# Nanobody mutations against a Brevibacterium IrrE N-terminal-like protein

The surface this nanobody covers on its target, an IrrE N-terminal-like domain-containing protein from Brevibacterium, takes in an exposed strand, the loops near it and several helices rich in acidic residues.

Target sequence, possibly a single domain of the protein: MHHPWRELRERGDGVVLHFTRFNDTRVAATNGNNAIWLDQDLLQVERRCAIQHEQAHIDLGHTNCDDPREEQAARRLTAQKLIHWDALVDVFKWAHTAFEAADELWVTPEVLEDRLRFLLPHEKGLLRLIGASRHA

Starting nanobody (VHH): QVQLVESGGGLVQAGGSLRLSCGASGTSISGKTMGWYRQASGKQRELVASITSGGNTNYADSVKGRFTISRDNAKNTVYLQMNSLKPEDTAVYYCKARQYRGMSLYIYWGQGTQVTVSS

Folding the sequences together gives this model.
């Protein structure tokens, strides 16, 4: 299982995680360089996903601009790192609900949705076949 | 400044229907993932349904086929159509908005609306 905290600790580039209480509705943030801030009251699965997402911004060299393309790229990288292909295939064989799948993968439903959105055409085809065989 | 206000809850008999509304003020729901969560007494809050800014939906299996999430960006409102209600659906229902923007994650919650399904 992928561990965003372990990845963060092992980076070697000096990125520091800070637990904080934001004075607005933010619950996670990065400066795109050397710091990640998290709300200390964030639910564990949300923290796991948020840490990976903010690391994705740093890894991709994103600036603090409100650029939808940067957010889409960070979402893609996050979902791919948190949900390896083999784990996704396995969950499609056995999970009965999308919620069960996301819970088993230890991700938010939004991260699972991102993973499915960014599948290659042949990956989409394989998952449809698995889904069809389960309903037959 | 940002407020999500749920409405449409109430008491309904099993097999009945309700439509919940979540009106947003102080921000646009455009560009945000919207969701409905519920919390039954003594239990953890759970996701019921979500809808992305692009209209992609996700449902808890316990409600799939019975509940439908939709959004109307022009009215700044998200809906949850709940059909074939069961006593197990009794909970406080919360609207949630979630947005990654400017390398930050924002979460907004409504105050909740009670849904009670009697047998």
């Amino acid at each position: 299982m992928h561990h965003p905290w372990r990845e963060l600790r092992e980076r070697g580039d000096g990125v520091v995680l800070h637990f904080t209480r934001f004075n607005d509705t933010r619950v996670a943030a990065t400066n795109g360089n050397n710091a990640i801030w998290l709300d200390q009251d964030l639910l564990q699965v949300e923290r796991r996903c948020a840490i990976q997402h903010e690391q994705a911004h740093i890894d991709l060299g994103h600036t603090n601009c409100d650029d939808p393309r940067e957010e889409q790229a960070a979402r893609r990288l996050t979902a791919q790192k948190l949900i390896h292909w083999d784990a996704l295939v396995d969950v499609f064989k056995w999970a009965h609900t999308a919620f069960e799948a996301a819970d088993e993968l230890w991700v938010t439903p939004e991260v699972l949705e991102d993973r499915l959105r960014f599948l290659l055409p042949h990956e989409k085809g394989l998952l449809r076949l698995i889904g069809a065989s389960r309903h037959a | 400044q940002v407020q999500l206000v749920e409405s449409g809850g109430g008491l309904v008999q099993a097999g009945g229907s309700l439509r919940l509304s979540c009106g947003a003020s102080g921000t646009s729901i455009s560009g945000k993932t919207m969701g409905w969560y519920r919390q039954a007494s003594g239990k953890q809050r759970e996701l019921v349904a979500s809808i992305t800014s692009g209209g992609n939906t996700n449902y808890a299996d316990s409600v799939k086929g019975r509940f439908t999430i939709s959004r109307d960006n022009a009215k700044n409102t998200v809906y949850l159509q709940m059909n074939s209600l069961k006593p197990e659906d009794t909970a406080v229902y919360y609207c949630k908005a979630r947005q990654y923007r400017g390398m930050s994650l924002y979460i907004y919650w409504g105050q909740g609306t009670q849904v009670t399904v009697s047998s």

Residues are numbered sequentially along each chain, without an antibody numbering scheme. All structures and outcomes here are computed predictions, and none is a laboratory measurement.

In the starting design, the binder's CDR3 pairs backbone to backbone with the target between Thr25 and Thr30 and reaches the helix carrying target Glu46 and His53. The binder's CDR1, CDR2 and framework meet a second patch, made up of target Phe99, Glu110 and Glu113. Each mutant is made from the best design so far and compared with it.

## 1. Y108Q

Binder Tyr108, at the end of CDR3, rests against target Thr25. Changing it to glutamine is predicted to be tolerated, with no real gain, so tyrosine stays. Glutamine touches the same threonine, which suggests that this contact does not need an aromatic ring.

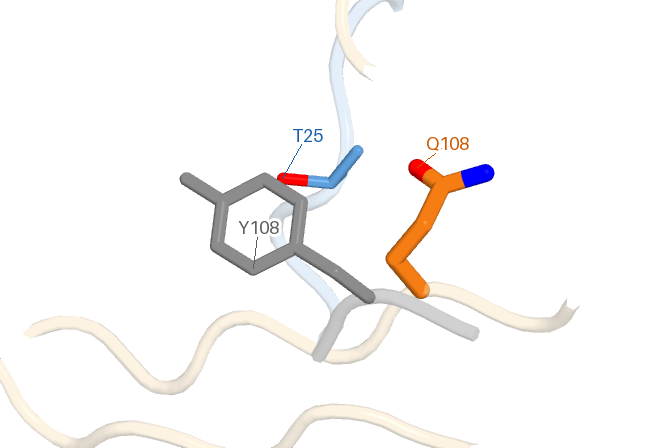
Y108Q beside target Thr25, with the old side chain in gray, the new one in orange and target residues in blue. Each close-up shows one of several predicted models, with close polar atoms joined by dashes; the text counts only contacts that most of the models share.

## 2. L105F

Leu105 in CDR3 forms backbone hydrogen bonds with target Val27 and Ala28 and lays its side chain against both. Phenylalanine here is predicted to be severely damaging and is not kept. The model cannot place the mutant with confidence. A rigid ring may be too bulky to fit while the backbones remain paired.

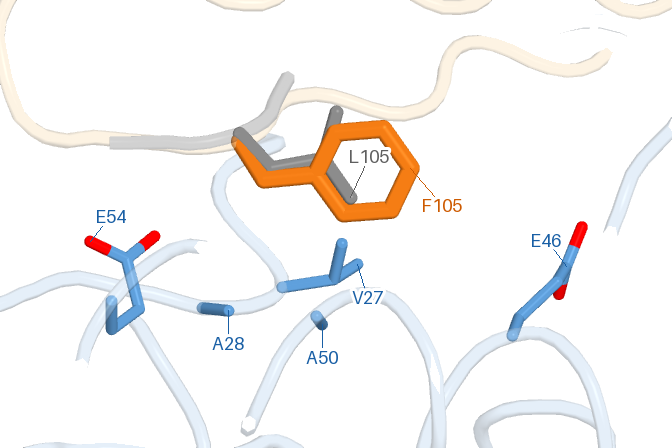
L105F with target Val27, Ala28, Glu46, Ala50 and Glu54.

## 3. Y100W

Tyr100 in CDR3 leans on His53 in a target helix. With tryptophan in its place, predicted affinity increases, and this mutant becomes the best design so far.

Trp100 spreads across target Ala50, His53 and Glu54, and its larger ring probably buries more of the helix face. Elsewhere, binder Gly54 gains a backbone hydrogen bond to target Glu113 and binder Arg101 forms a salt bridge with target Asp66, while binder Lys96 loses its bridge to target Glu46.

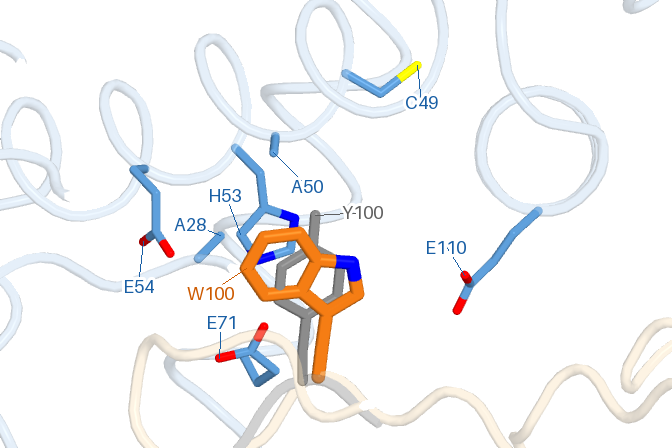
Y100W among target residues including Ala50, His53 and Glu54.

## 4. I107S

Ile107 in CDR3 pairs its backbone with target Thr25, and its side chain covers target Val27. The serine mutant comes out far behind in the prediction and is dropped.

The backbone bond survives, but the valine contact disappears, as does a salt bridge between binder Arg98 and target Glu110. Strand pairing apparently needs the support of a hydrophobic side chain here.

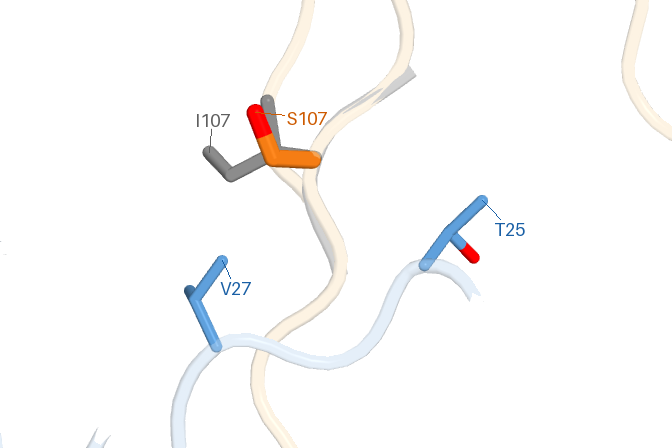
I107S next to target Thr25 and Val27.

## 5. N58R

Asn58 in CDR2 lies against target Phe99. Arginine at this position is predicted to be advantageous and joins Trp100 in the best design so far.

Arg58 keeps the phenylalanine contact and adds a salt bridge with target Asp103. A long side chain with a charged tip can serve both neighbors, which probably explains the gain. Nearby, binder Ser50 meets target Phe99, and the backbone of binder Thr33 bonds to target Glu110. Binder Asn56 trades a hydrogen bond to target Glu113 for one to the backbone of target Ala98, and binder Thr52 no longer presses against that glutamate.

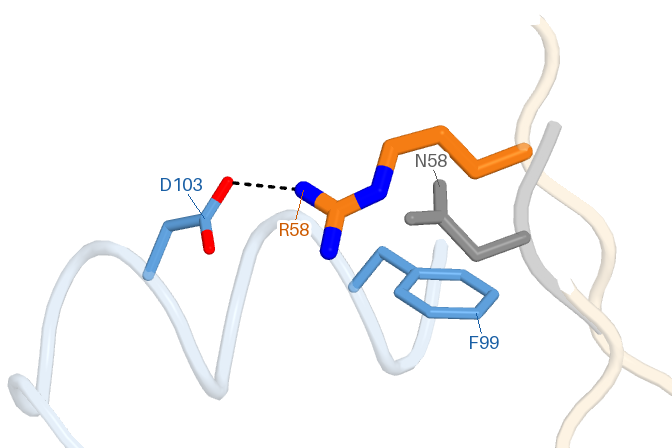
N58R with target Phe99 and Asp103.

## 6. R58H

Binder Arg58 now spans target Phe99 and Asp103. Substituting histidine gives a predicted loss, so arginine remains.

His58 still touches the ring but forms no salt bridge, and binder Asn56 loses its contacts with target Ala98 and Phe99. Histidine is shorter and mostly uncharged at neutral pH, so the result supports the idea that arginine's advantage lies in reaching the aspartate with a positive charge.

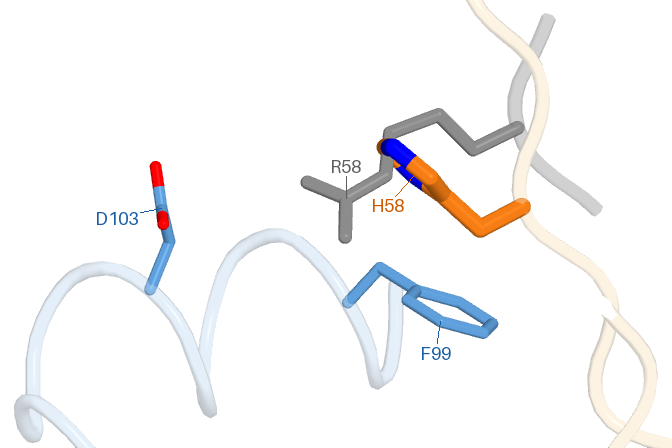
R58H with target Phe99 and Asp103.

## 7. R98H

Arg98 in CDR3 forms salt bridges with target Glu46 and Glu110. Histidine here is predicted to impair binding and is not adopted.

His98 touches and hydrogen-bonds to target Glu110, but the salt bridges are gone. A neutral hydrogen bond seems a poor substitute for a positive charge held between acidic side chains.

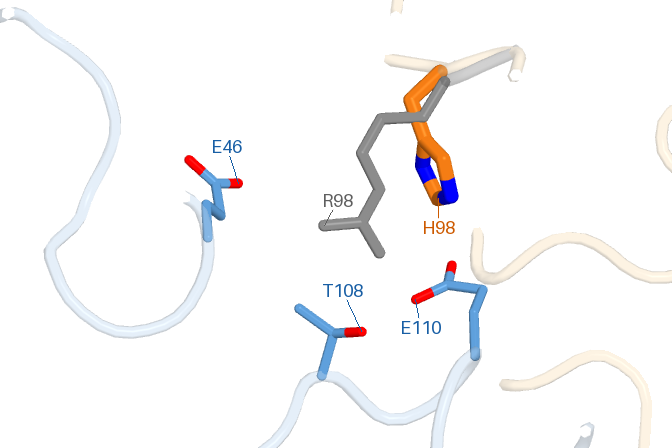
R98H with target Glu46, Thr108 and Glu110.

## 8. Y106D

Tyr106 in CDR3 lies over target Thr25 and Arg26. Predicted affinity decreases sharply with aspartate, and the mutant is set aside.

No reliable binding arrangement emerges. Although the target arginine might seem a good partner for an acid, aspartate gives up the ring's broad surface and may also be repelled by nearby target Asp24.

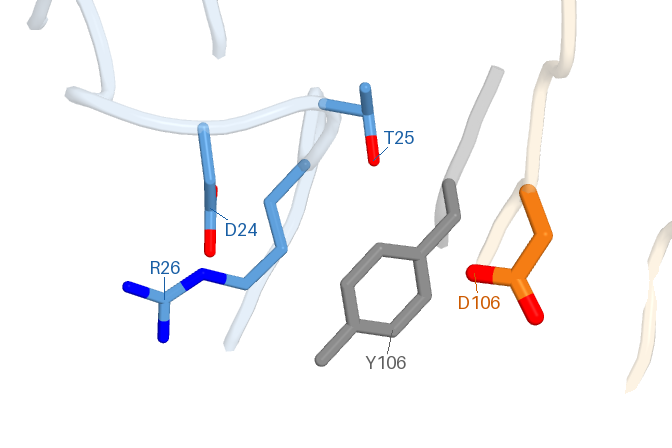
Y106D, laid onto the earlier design's pose, with target Asp24, Thr25 and Arg26.

## 9. T33Y

Thr33 in CDR1 makes a backbone hydrogen bond to target Glu110. The tyrosine mutant comes out behind in the prediction, and threonine is retained.

Tyr33 contacts target Phe99 and Glu110, but without that hydrogen bond. Binder Ser50 and Asn56 lose contact with the phenylalanine, and Asn56 also loses its bond to target Ala98. Despite small additions elsewhere, the larger side chain appears to crowd CDR2 out of its fit.

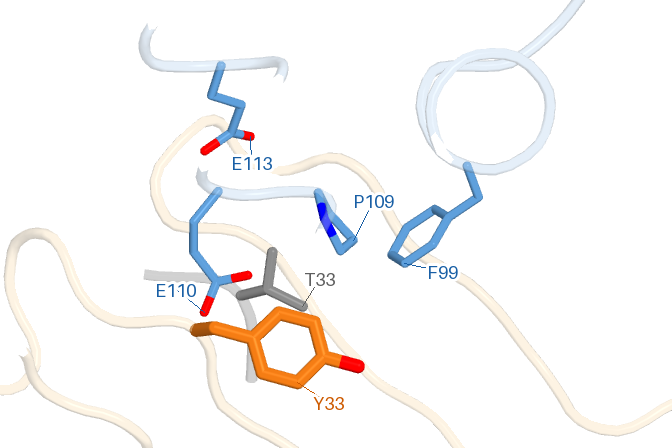
T33Y with target Phe99, Pro109, Glu110 and Glu113.

## 10. W100S

Binder Trp100 covers target Ala50, His53 and Glu54. Replacing it with serine brings a large predicted loss, so tryptophan stays.

Ser100 hydrogen-bonds to target Glu71 but leaves the helix face, and binder Leu105 shifts its side-chain contacts from target Val27 to Ala28 and Ala50. Taken together, serine, tyrosine and tryptophan suggest that this site rewards a broad aromatic surface.

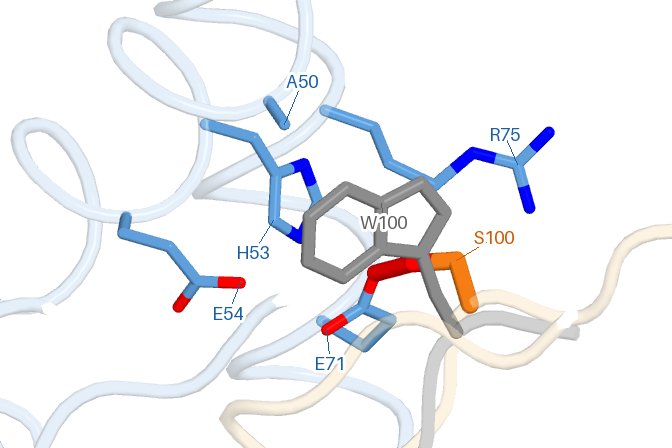
W100S with target Ala50, His53, Glu54, Glu71 and Arg75.

## 11. S50T

Ser50 in CDR2 sits against target Phe99. Threonine, just a methyl group larger, is predicted to be damaging and is not carried forward.

The phenylalanine contact persists, but the hydrogen bonds from binder Thr33 to target Glu110 and from binder Asn56 to target Ala98 are lost. The added branch may be enough to nudge this closely fitted patch out of alignment.

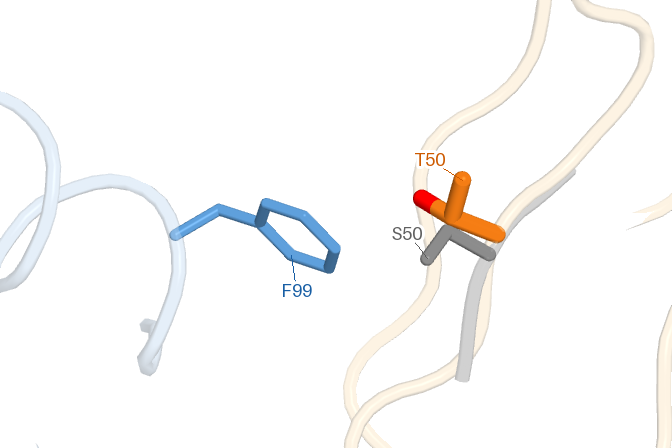
S50T beside target Phe99.

## 12. T33K

Binder Thr33, whose backbone bonds to target Glu110, is changed to lysine. This is predicted to impair binding badly, and the best design so far is unchanged.

The mutant's position on the target is too uncertain to read contacts from. Lysine would seem to suit the nearby target glutamates, but, as with tyrosine, there may be too little room for a large side chain.

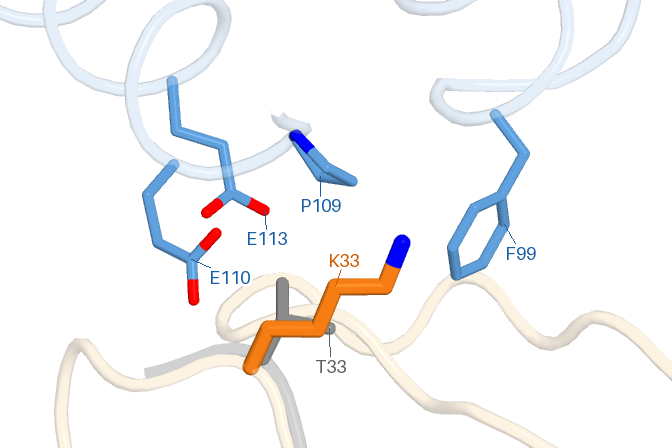
T33K, laid onto the earlier design's pose, with target Phe99, Pro109, Glu110 and Glu113.

## 13. Y106F

Binder Tyr106 contacts target Thr25 and Arg26, and phenylalanine removes only its hydroxyl. Predicted affinity is about the same, so the mutation is not taken up.

Phe106 stays against the arginine, though no longer the threonine, and binder Leu105 adds a contact with target Ala28. Set beside the aspartate mutant, this suggests that the ring matters and the hydroxyl is dispensable.

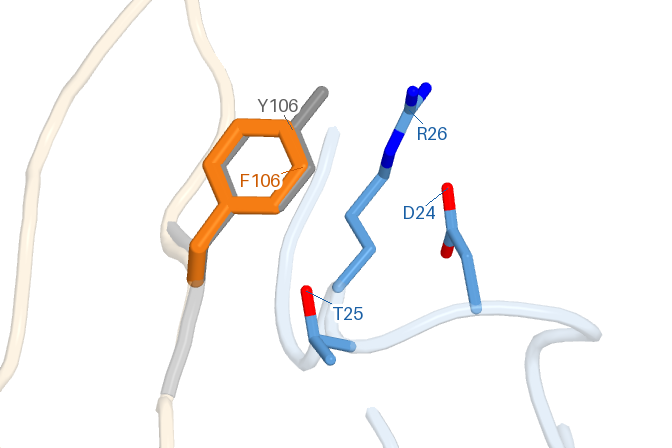
Y106F with target Asp24, Thr25 and Arg26.

## 14. G102I

Gly102 in CDR3 only grazes target Asn64, Cys65, Asp66 and Glu71. Isoleucine causes a steep predicted loss and is discarded.

The model finds no convincing placement for this mutant. A branched side chain could collide with the target loop, or CDR3 may need a backbone bend that glycine adopts most easily.

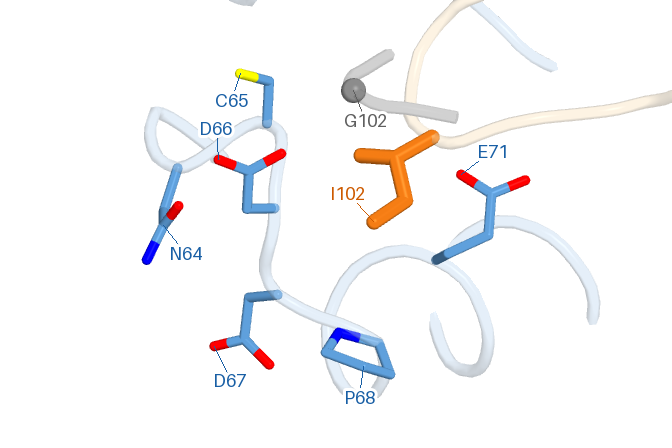
G102I near target residues including Asn64, Cys65, Asp66 and Glu71.

## 15. T52K

Thr52 in CDR2 touches target Phe99 and hydrogen-bonds to target Glu113. The lysine mutant falls well behind in the prediction, and threonine stays.

The modelled complex is again unreliable. Threonine offers both a methyl group and a hydroxyl at short range, whereas lysine is probably too long for the space, whatever its attraction to the glutamate.

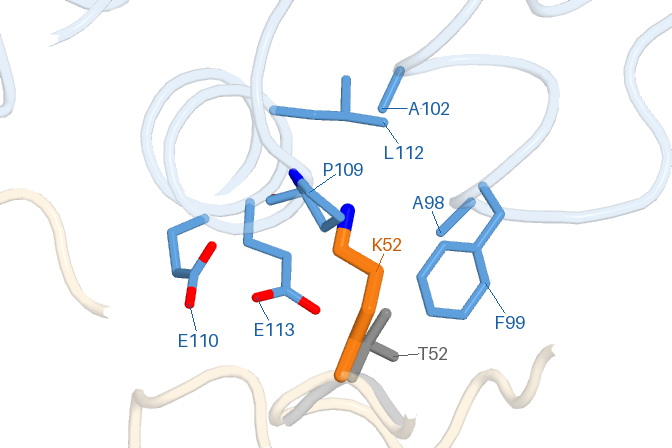
T52K, laid onto the earlier design's pose, with target residues including Phe99, Glu110 and Glu113.

## 16. L105P

Binder Leu105 pairs its backbone with target Val27 and Ala28, with its side chain against the valine. Proline is predicted to be highly damaging and is not kept.

No trustworthy docking geometry results. Proline lacks a backbone NH and restricts the chain's shape, so it very likely disrupts the strand pairing.

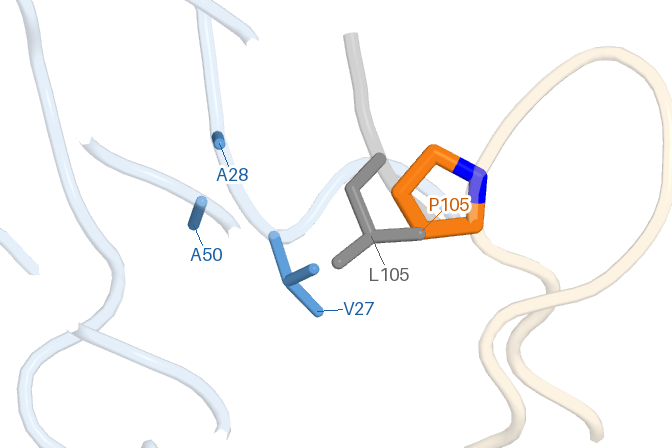
L105P with target Val27, Ala28 and Ala50.

## 17. T57L

Thr57 in CDR2 makes only marginal contact with target Phe99. With leucine, predicted affinity decreases, so the best design so far stands.

Leu57 is just as peripheral, and its own contacts do not explain the result. Binder Thr33, Ser50 and Asn56 lose interactions with target Glu110, Phe99 and Ala98, respectively, which hints at an indirect shift of the loops.

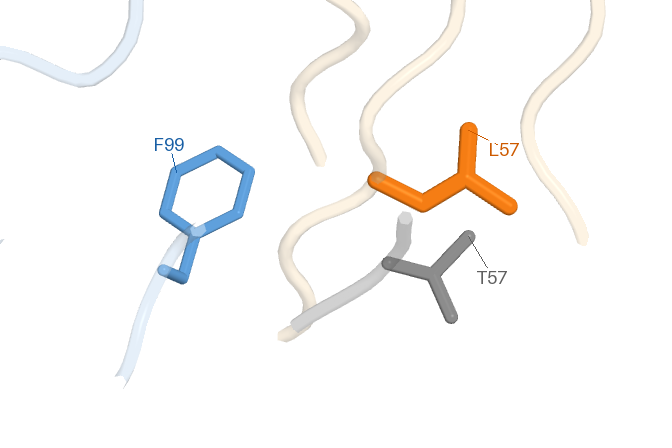
T57L near target Phe99.

## 18. L105I

Binder Leu105, which contacts target Val27 and pairs with the strand there, is changed to its isomer isoleucine. The swap is predicted to be tolerated without a clear advantage, and leucine is retained.

Ile105 preserves the backbone bonds and touches target Val27, Ala28, Ala50 and His53. Meanwhile, binder Trp100 exchanges target Ala50 and Glu54 for Arg75 and Glu110, and binder Thr33 loses its hydrogen bond. These changes may cancel out. Given the phenylalanine and proline results, the position seems to suit a medium aliphatic residue with a free backbone NH.

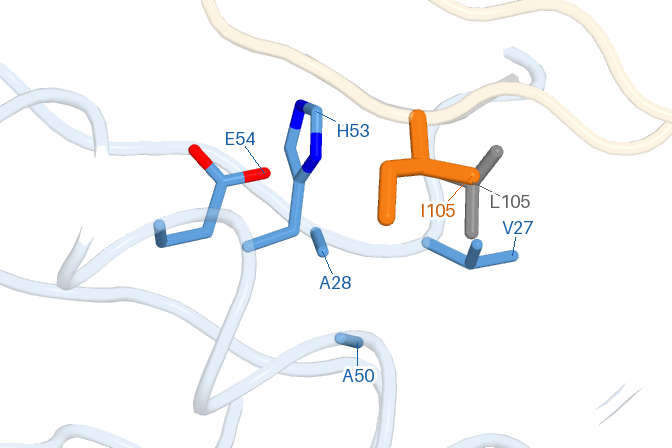
L105I with target Val27, Ala28, Ala50, His53 and Glu54.

## The resulting design

The best design overall carries Y100W and N58R. It comes out far ahead of the starting nanobody in the prediction, although confidence in its modelled interface is only moderate.

Final sequence: QVQLVESGGGLVQAGGSLRLSCGASGTSISGKTMGWYRQASGKQRELVASITSGGNTRYADSVKGRFTISRDNAKNTVYLQMNSLKPEDTAVYYCKARQWRGMSLYIYWGQGTQVTVSS

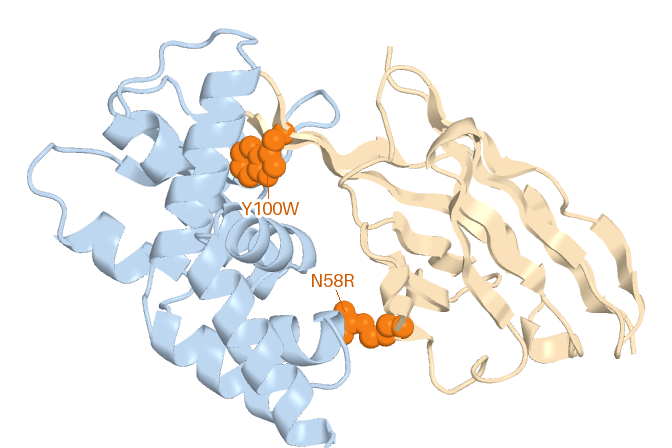
The whole final complex, with the target in pale blue, the binder in pale orange and the side chains that differ from the start as orange spheres.

## What this target wants from a binder

The predictions favor a CDR3 that pairs with the target backbone from Thr25 to Thr30 through binder Met103, Leu105 and Ile107. Around that pairing, they favor leucine or isoleucine at binder position 105, an aromatic ring at 106, a hydrophobic side chain at 107 and glycine at 102. Position 108 accepts glutamine as readily as tyrosine. At binder position 100, tryptophan does best of the residues tried, covering the helix around target His53.

Positive charge is favored where a long side chain can reach an acid: binder Arg98 between target Glu46 and Glu110, and binder Arg58 across target Phe99 to Asp103. Closer in, around target Phe99, Glu110 and Glu113, the predictions prefer the small polar binder residues Thr33, Ser50 and Thr52.

The changes they disfavor are added bulk at those three positions, even with a complementary charge, and leucine at binder position 57. They also disfavor histidine in place of either arginine, isoleucine at 102, phenylalanine or proline at 105, and small polar or acidic replacements at 100, 106 and 107.